# Shaping a minibinder for a DUF3253 domain-containing protein

This site asks one binder surface to satisfy several kinds of chemistry. Acidic side chains, which are costly to pull out of water without a partner, lie among nonpolar ones, and helices adjoin loops with backbone groups available for hydrogen bonding. The target is a DUF3253 domain-containing protein from an Anaerolineales bacterium, possibly just one domain of it.

Target sequence: MSSKKYTKKISDEEVRETILQMCSAAGTDSSVKPEDIAIEIYPEEWQSVLKRVRLFAKQLALTNEIEILRKGQPVDPNDFKGLIRLRVTEAFLNGDNERANLSIA

Starting binder, 88 residues: MSEEEKQFKKWKKAIEKIIKKTNVSDSMKKLAKMGLKGLKKAKSKNRKKLLAKILSRLIVRQMKRNGLDKKEYEKFLKAYEKFMKALQ

In silico complex, binder last:
Amino acid sequence: MSSKKYTKKISDEEVRETILQMCSAAGTDSSVKPEDIAIEIYPEEWQSVLKRVRLFAKQLALTNEIEILRKGQPVDPNDFKGLIRLRVTEAFLNGDNERANLSIA
Amino acid sequence: MSEEEKQFKKWKKAIEKIIKKTNVSDSMKKLAKMGLKGLKKAKSKNRKKLLAKILSRLIVRQMKRNGLDKKEYEKFLKAYEKFMKALQ
């Protein structure tokens, strides 16, 4: 399984950070598909990380850093199915001082 | 036009040039457009700085992924630094 070979190179931190960065870049008036986040993380085999993206999206929604949306409406992070999108919260953006200190290099 | 608006336009044009020359996904192109629009509408310098950094990190990641052009990378970094300075 080639995806298992590469999971050691894709940390949990990278998955969490990519979710937050892409949702933050989209803003509070837009949303991002989990598939597009998986493609950004691992374009060559993005399906291999999609379950991890959905798992960490659940955790981030439970801590109110993002919302999970179905047909544009927030849904219960513990009970969602089907096509979803992810949106950053104003609470997260207003409180994120540590990300502002990151280098872009 | 203010120095902030001048440097925003230059930084935005630098992003648009990279997106045009780099083989980025359609979703990354759309994300950049959403990010630039959201940054222009942001009401505080802290929000503008955060969004500019996040979007610029994503652009640099795309450049590195697609065979980094050192000259274009350095031009982009200078445009970013000037815009961030104008936001201080």

All structures and outcomes here are computed, not measured. The binder initially meets the target through helices 2, 3 and 4. Each mutant is built on the best design so far and compared with it. Residues belong to the binder unless assigned to the target.

## Arg65Leu

Problem: What happens when Arg65Leu removes a charge from helix 3?

Solution: Predicted affinity decreases sharply. Arg65 forms a salt bridge and a backbone hydrogen bond with target Glu40 and rests against target Pro43. Leucine makes no lasting contact, and Arg61 also loses its bond to that glutamate's backbone. The position appears to need a long, positive hydrogen-bond donor, and Arg65 stays.

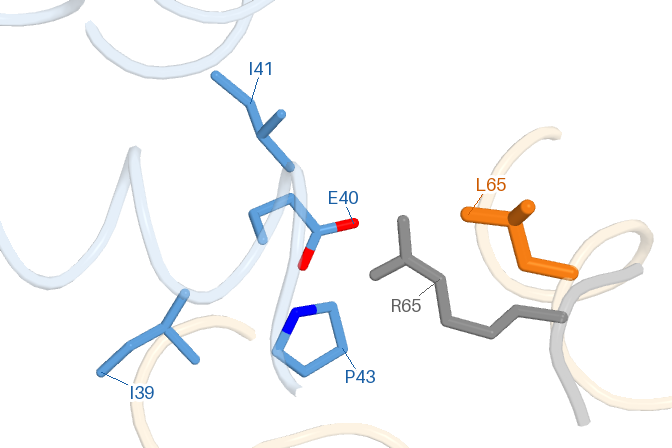
Arg65Leu near target Glu40 and Pro43, with the old side chain gray, the new one orange and target residues blue. These views use one predicted model apiece and draw its polar contacts as dashes; only those that persist from model to model count as bonds in the text.

## Arg47Lys

Problem: Arg47Lys swaps one positive residue for another in helix 3. Are they interchangeable?

Solution: The calculation disfavors lysine. It keeps the salt bridge to target Glu90 but loses the packing against target Leu93 and the hydrogen bond to target Asn94. Arginine's broad, flat guanidinium group probably serves several partners at once, so it is retained.

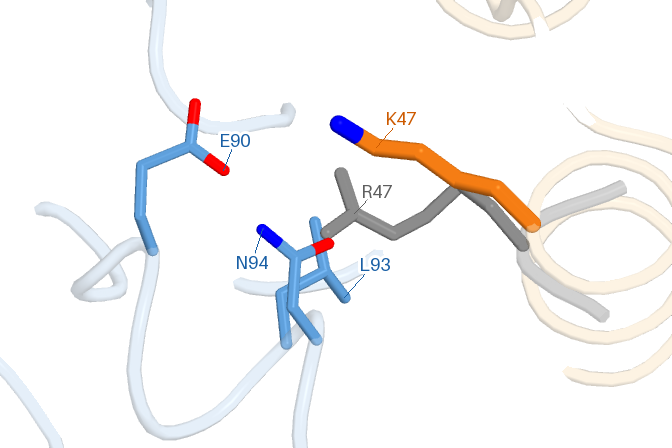
Arg47Lys with target Glu90, Leu93 and Asn94.

## Ser44Arg

Problem: How does Ser44Arg fare in the loop before helix 3?

Solution: Predicted affinity increases, and Arg44 is carried forward. Serine has no persistent contact, while the longer arginine just reaches target Asn94. Leu50 gains packing with target Leu93, and Ser27 leaves target Asp36. These small changes do not fully explain the gain.

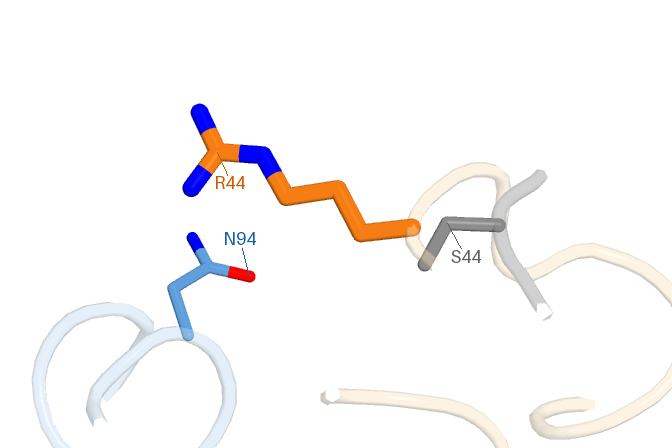
Ser44Arg beside target Asn94.

## Leu31Ala, Arg44Phe and Arg65Tyr

Problem: What follows from Leu31Ala in helix 2, Arg44Phe in the loop and Arg65Tyr in helix 3?

Solution: The mutant is strongly disfavored by the calculation, which cannot place it reliably, and is dropped. Alanine shortens a side chain that lay against target Met22, Ala25 and Ala26, while tyrosine cannot supply the salt bridge to target Glu40. Either could matter, as could replacing Arg44 near target Asn94.

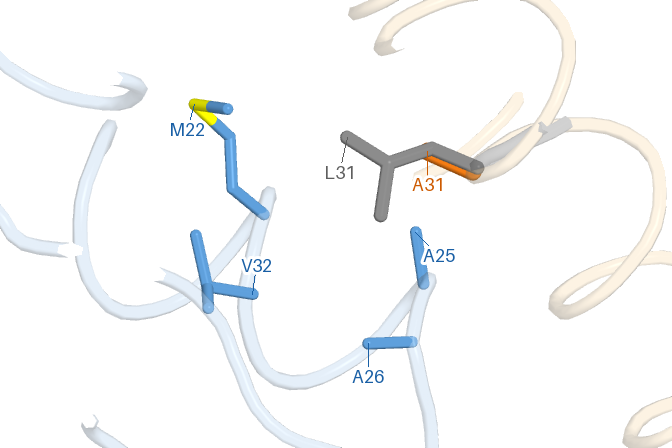
Leu31Ala, overlaid on the earlier pose, with target Met22, Ala25 and Ala26.

## Arg57Met and Lys64Ala

Problem: Arg57Met and Lys64Ala remove two charges from helix 3. How does the complex respond?

Solution: Predicted affinity decreases, and neither substitution is kept. Arg57 pairs with target Glu17 and lies along target Leu102 to Ile104; methionine instead meets target Gln21 and Ala25. Ala64 loses a faint contact with target Ala105. The binder shifts, breaking Arg47's salt bridge to target Glu90, which suggests that the replaced residues help set its orientation.

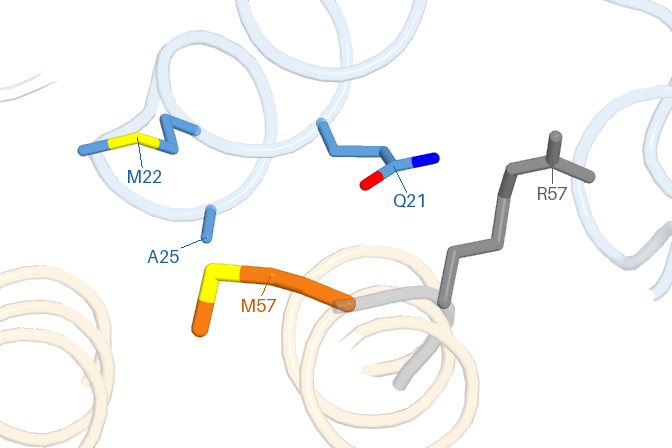
Arg57Met with target Gln21, Met22 and Ala25, the old binder overlaid on the new pose.

## Leu31Thr, Ile54Gly and Arg65Tyr

Problem: What comes of Leu31Thr in helix 2 with Ile54Gly and Arg65Tyr in helix 3?

Solution: Predicted affinity falls steeply, with no dependable pose, so the mutant is discarded. Threonine offers less nonpolar surface to target Met22, glycine removes the side chain touching target Gln21 and may loosen the helix, and tyrosine removes a charge beside target Glu40. Their effects cannot be separated.

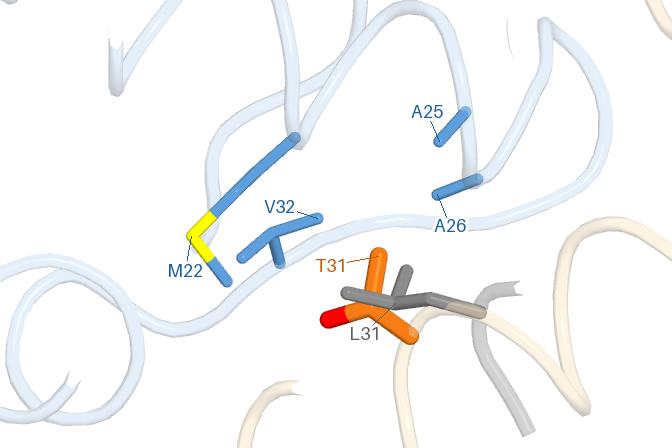
Leu31Thr with target Met22, Ala25 and Ala26.

## Arg61Phe and Leu77Phe

Problem: How do two aromatic rings, from Arg61Phe in helix 3 and Leu77Phe in helix 4, affect the design?

Solution: The calculation heavily disfavors the pair and leaves its placement uncertain; both are dropped. Arg61 bridges target Glu14 and Glu40 and hydrogen-bonds to target Thr18, none of which phenylalanine can reproduce. That is a likely cost, although enlarging Leu77 against target Ile104 may contribute.

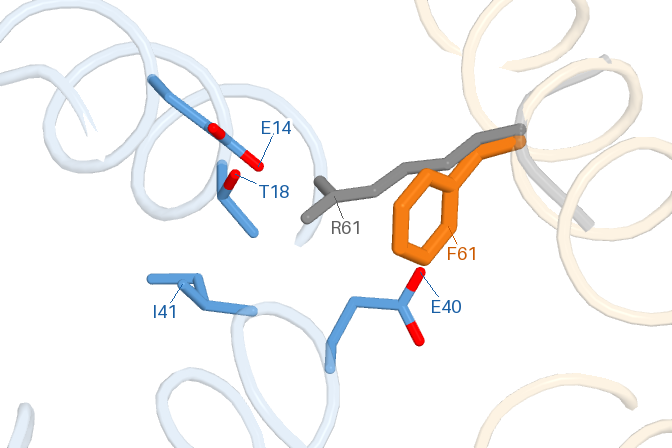
Arg61Phe, overlaid on the earlier pose, with target Glu14, Thr18 and Glu40.

## Leu50Met, Leu51Thr and Leu58Phe

Problem: What does reshaping helix 3 with Leu50Met, Leu51Thr and Leu58Phe do?

Solution: There is a large decrease in predicted affinity, and the leucines remain. Met50 extends its contacts from target Leu93 to target Phe92, Arg99 and Ala100. Thr51 leaves target Ser24, and Phe58 settles against target Gln21. Meanwhile Leu31 and Met34 both lose target Ala26, so new packing on helix 3 may come at the expense of helix 2.

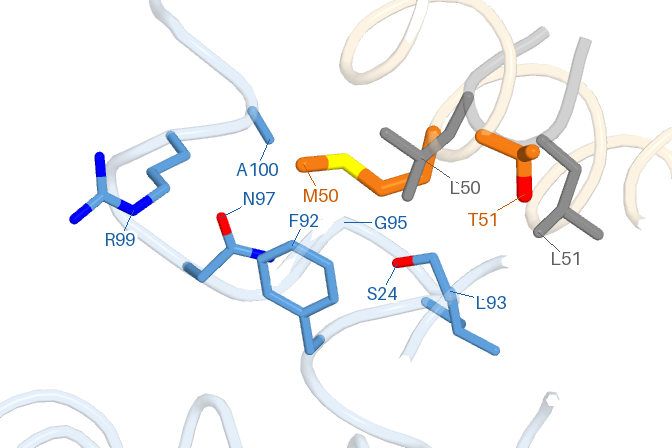
Leu50Met and Leu51Thr with target Ser24, Phe92, Leu93, Arg99 and Ala100.

## Arg57Lys, Leu58Glu and Gln62Asn

Problem: How does helix 3 respond to Arg57Lys, Leu58Glu and Gln62Asn?

Solution: This mutant is strongly disfavored by the calculation, has no trustworthy pose and is set aside. Lysine may not reproduce arginine's contacts with target Glu17 and Ser103. Glutamate puts a charge where leucine brushed target Met22, and asparagine may be too short for glutamine's hydrogen bond to target Glu40.

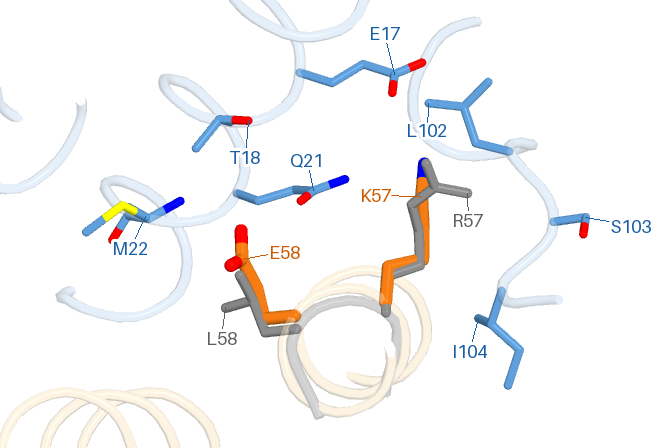
Arg57Lys and Leu58Glu, overlaid on the earlier pose, with target Glu17, Gln21, Met22 and Ser103.

## Leu50Arg, Lys53Tyr and Leu77Arg

Problem: What results from Leu50Arg and Lys53Tyr in helix 3 with Leu77Arg in helix 4?

Solution: The calculation favors the trio, which becomes the best design so far. Arg50 keeps leucine's contact with target Leu93 and adds hydrogen bonds to target Asn97 and the backbone of target Phe92, Gly95 and Asp96. Tyr53 covers target Ile104 as well as target Leu102, while Arg77 only grazes target Ile104 and Ala105. Asn46 also gains a backbone hydrogen bond with target Asn97. A better grip on this loop plausibly explains the gain, though no substitution is tested alone.

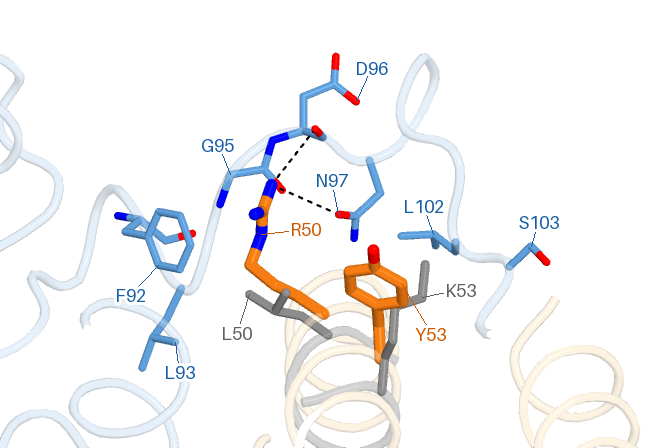
Leu50Arg and Lys53Tyr with target Phe92, Leu93, Gly95, Asp96, Asn97 and Leu102.

## Arg47Pro and Ile54Val

Problem: What is the effect of Arg47Pro and Ile54Val, both in helix 3?

Solution: Predicted affinity drops substantially, and neither is adopted. Valine preserves isoleucine's contacts with target Gln21 and Ser24. Proline still touches target Asn94 but gives up the hydrogen bond to it, the salt bridge to target Glu90 and the packing on target Leu93. Given the lysine result, losing Arg47 is the likelier cause.

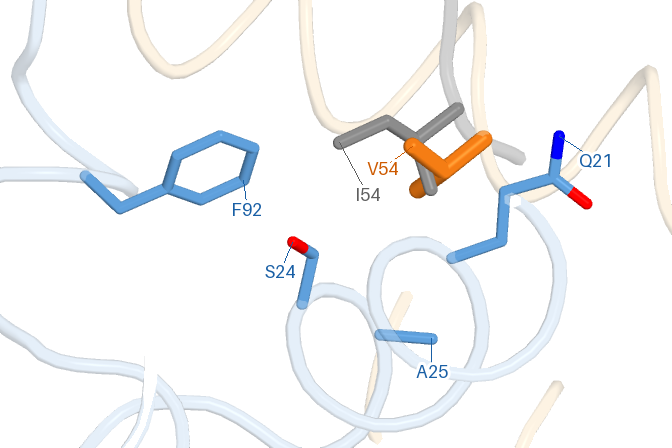
Ile54Val with target Gln21 and Ser24.

## Leu31Tyr and Arg77Lys

Problem: How do Leu31Tyr in helix 2 and Arg77Lys in helix 4 fare together?

Solution: The calculation disfavors them, so both are left behind. Tyrosine adds packing with target Val32 and a hydrogen bond to target Asp36 but loses target Ala25. Lys77 no longer reaches target Ala105, and Arg61 loses its bond to the backbone of target Ile41. The ring may fit less well than leucine despite its extra partners.

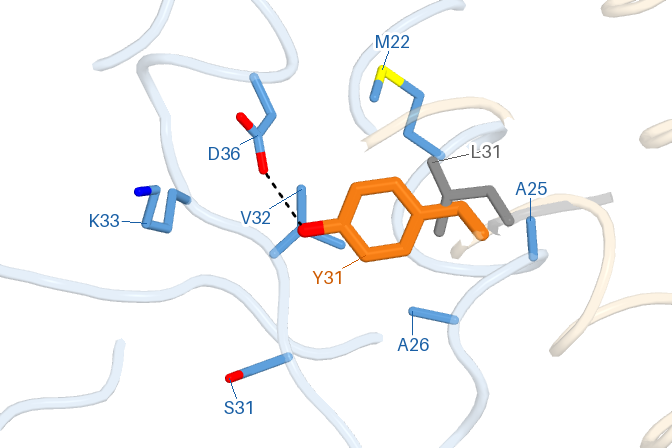
Leu31Tyr with target Met22, Ala25, Ala26, Val32 and Asp36.

## Asn46Glu and Leu58Thr

Problem: What do Asn46Glu and Leu58Thr bring to helix 3?

Solution: They bring a large decrease in predicted affinity and are not kept. Asn46 hydrogen-bonds to target Gly95 and Asn97, whereas glutamate, whose side chain cannot donate such bonds, only skims that loop. Thr58 adds a hydrogen bond to target Gln21, but helix 2 loses contacts with target Ala25 and Ala26. Both losses probably count.

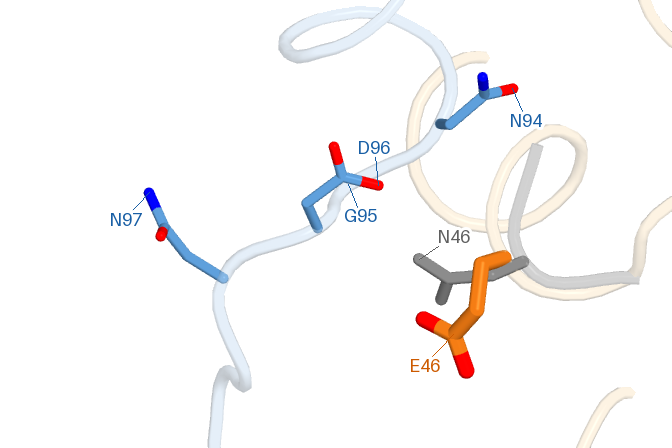
Asn46Glu beside target Asn94, Gly95 and Asn97.

## Asn46Ser, Arg47Tyr and Met84Tyr

Problem: What happens with Asn46Ser and Arg47Tyr in helix 3 plus Met84Tyr in helix 4?

Solution: The combination is heavily disfavored by the calculation and is dropped. Ser46 loses asparagine's hold on target Gly95 and Asn97. Tyr47 still meets target Leu93 but has no bonds to target Glu90 or Asn94. Tyr84 touches target Leu102 as methionine does, so the missing polar contacts seem the better explanation.

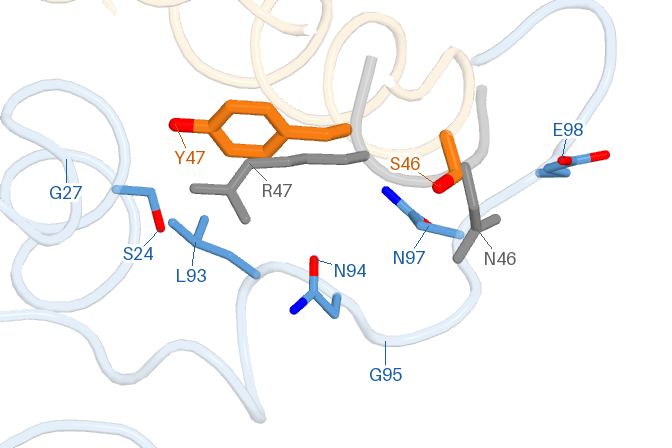
Arg47Tyr and Asn46Ser with target Leu93, Asn94, Gly95 and Asn97.

## Arg47Phe, Tyr53Gln and Leu58Phe

Problem: How does moving the aromatic rings along helix 3, through Arg47Phe, Tyr53Gln and Leu58Phe, work out?

Solution: Predicted affinity decreases greatly, leaving the best design so far unchanged. Phe47 retains only the contact with target Leu93. Gln53 trades packing on target Ile104 for hydrogen bonds to the backbone of target Asn101 and Ser103, and Phe58 meets target Gln21 as leucine does. The new bonds apparently cannot offset the losses, which include Asn46's backbone bond to target Asn97.

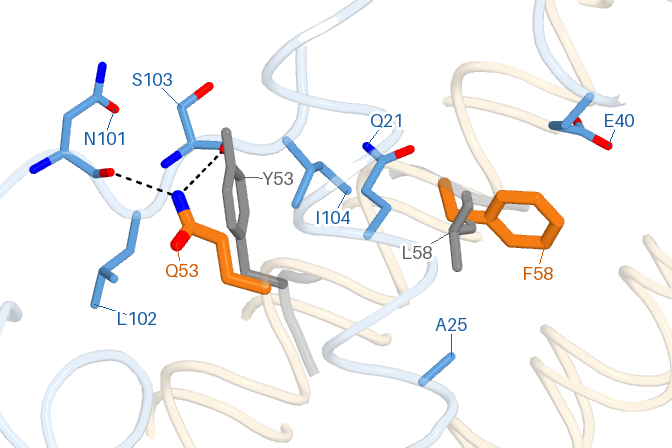
Tyr53Gln and Leu58Phe with target Gln21, Asn101, Leu102, Ser103 and Ile104.

## Leu51Tyr

Problem: What does Leu51Tyr do on its own in helix 3?

Solution: The calculation strongly disfavors it, and Leu51 stays. Tyrosine keeps leucine's contact with target Ser24, hydrogen-bonds to that residue's backbone and reaches target Leu93. However, Asn46 loses its backbone bond to target Asn97, and Arg50 separates from target Gly95. The bulky ring may disturb how the neighboring target loop sits.

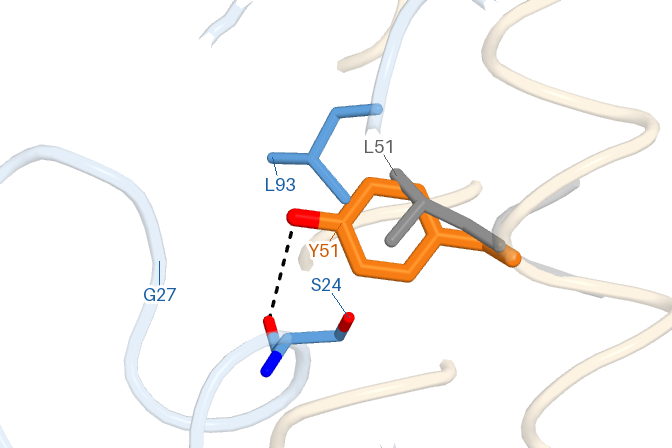
Leu51Tyr with target Ser24 and Leu93.

## Leu51Glu and Phe76Lys

Problem: What follows when Leu51Glu and Phe76Lys add charges to helices 3 and 4?

Solution: Predicted affinity is much lower, and both are discarded. Glu51 leaves target Ser24 and only brushes target Leu93, while Lys76 loses phenylalanine's contact with target Ile104. Asn46 and Arg50 also lose bonds to the target loop. Charged groups probably make poor replacements for this nonpolar packing.

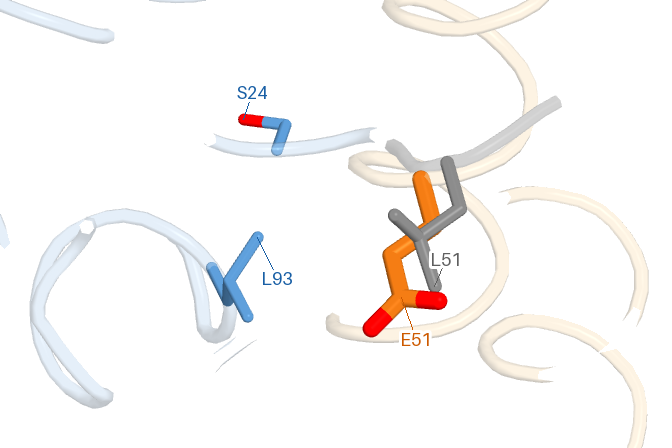
Leu51Glu with target Ser24 and Leu93.

## Glu16Lys and Ile54Ala

Problem: How does the design respond to Glu16Lys in helix 1 and Ile54Ala in helix 3?

Solution: Predicted affinity increases, and both are carried forward. Neither residue at position 16 holds a target contact. Ala54 keeps target Gln21 and releases target Ser24, while Leu51 gains target Leu93, Arg57 gains target Gln21 and Arg47 hydrogen-bonds to target Thr28. Arg50 loses its bonds to target Gly95 and Asp96, so these seem dispensable. Alanine may let its neighbors settle closer, but the charge reversal could also help against this acidic site.

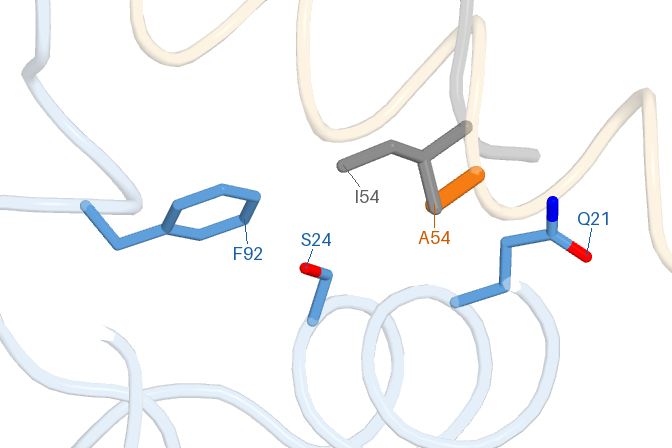
Ile54Ala with target Gln21 and Ser24.

## Gly38Asn, Leu51Val and Val60Leu

Problem: What comes of Gly38Asn in helix 2 with Leu51Val and Val60Leu in helix 3?

Solution: Predicted affinity is essentially unchanged, and the mutant is not adopted. Where glycine has no contact, Asn38 hydrogen-bonds to the backbone of target Ala25 and Ala26. Val51 touches target Leu93 more lightly than leucine, and Leu60 meets target Ile104 as valine does. Small gains and losses may cancel.

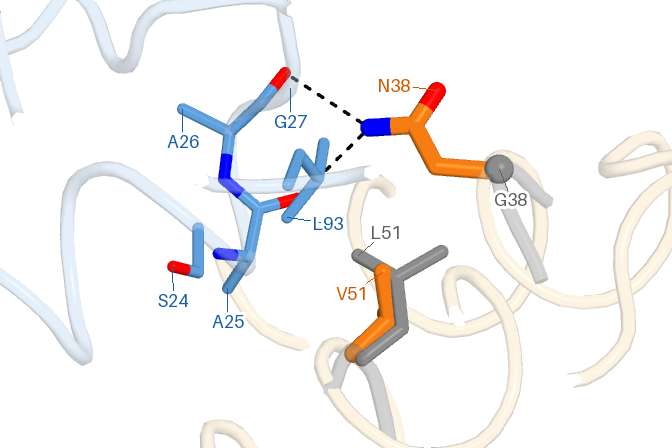
Leu51Val and Gly38Asn with target Ser24, Ala25, Ala26 and Leu93.

## The resulting design

The best design overall carries Glu16Lys, Ser44Arg, Leu50Arg, Lys53Tyr, Ile54Ala and Leu77Arg. Its predicted affinity is far above that of the start, and its interface is modelled with confidence.

Final sequence: MSEEEKQFKKWKKAIKKIIKKTNVSDSMKKLAKMGLKGLKKAKRKNRKKRLAYALSRLIVRQMKRNGLDKKEYEKFRKAYEKFMKALQ

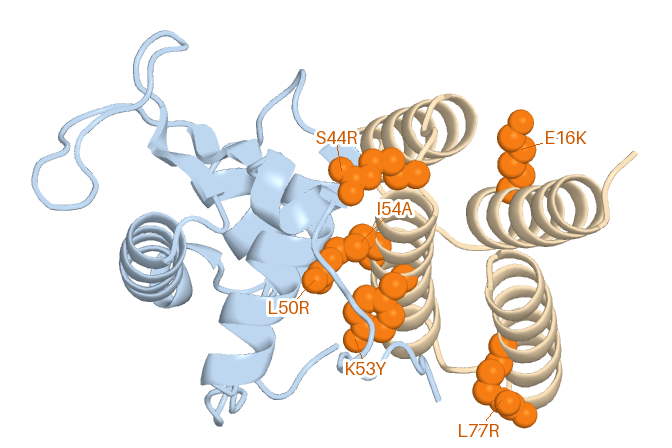
The final complex, with the target pale blue, the binder pale orange and side chains that differ from the start shown as orange spheres.

## What this target wants from a binder

The predictions favor arginines along helix 3 that engage the target's glutamates: Arg47 for target Glu90, Arg57 for target Glu17, Arg61 for target Glu14 and Glu40, and Arg65 for target Glu40. Single substitutions support Arg47 and Arg65 directly, and at position 47 even lysine falls short. The evidence for the other two comes from combinations.

Along the target loop, the predictions favor hydrogen-bond donors: Asn46 at target Asn97 and Arg50 at target Phe92, with Arg44 nearby at target Asn94. They also favor nonpolar packing, with Leu31 on target Met22, Ala25 and Ala26, Leu58 on target Gln21 and Met22, and the rings of Tyr53, Phe76 and Tyr80 around target Ile104. Position 51 appears to suit a modest aliphatic side chain, and alanine at 54 belongs to a favored pair.

The predictions argue against replacing the glutamate-binding arginines, putting a large ring at 51, or introducing charge at the nonpolar contacts of 51, 58 and 76. A new hydrogen bond is no guarantee of higher predicted affinity, since several disfavored mutants gain one while losing contacts elsewhere.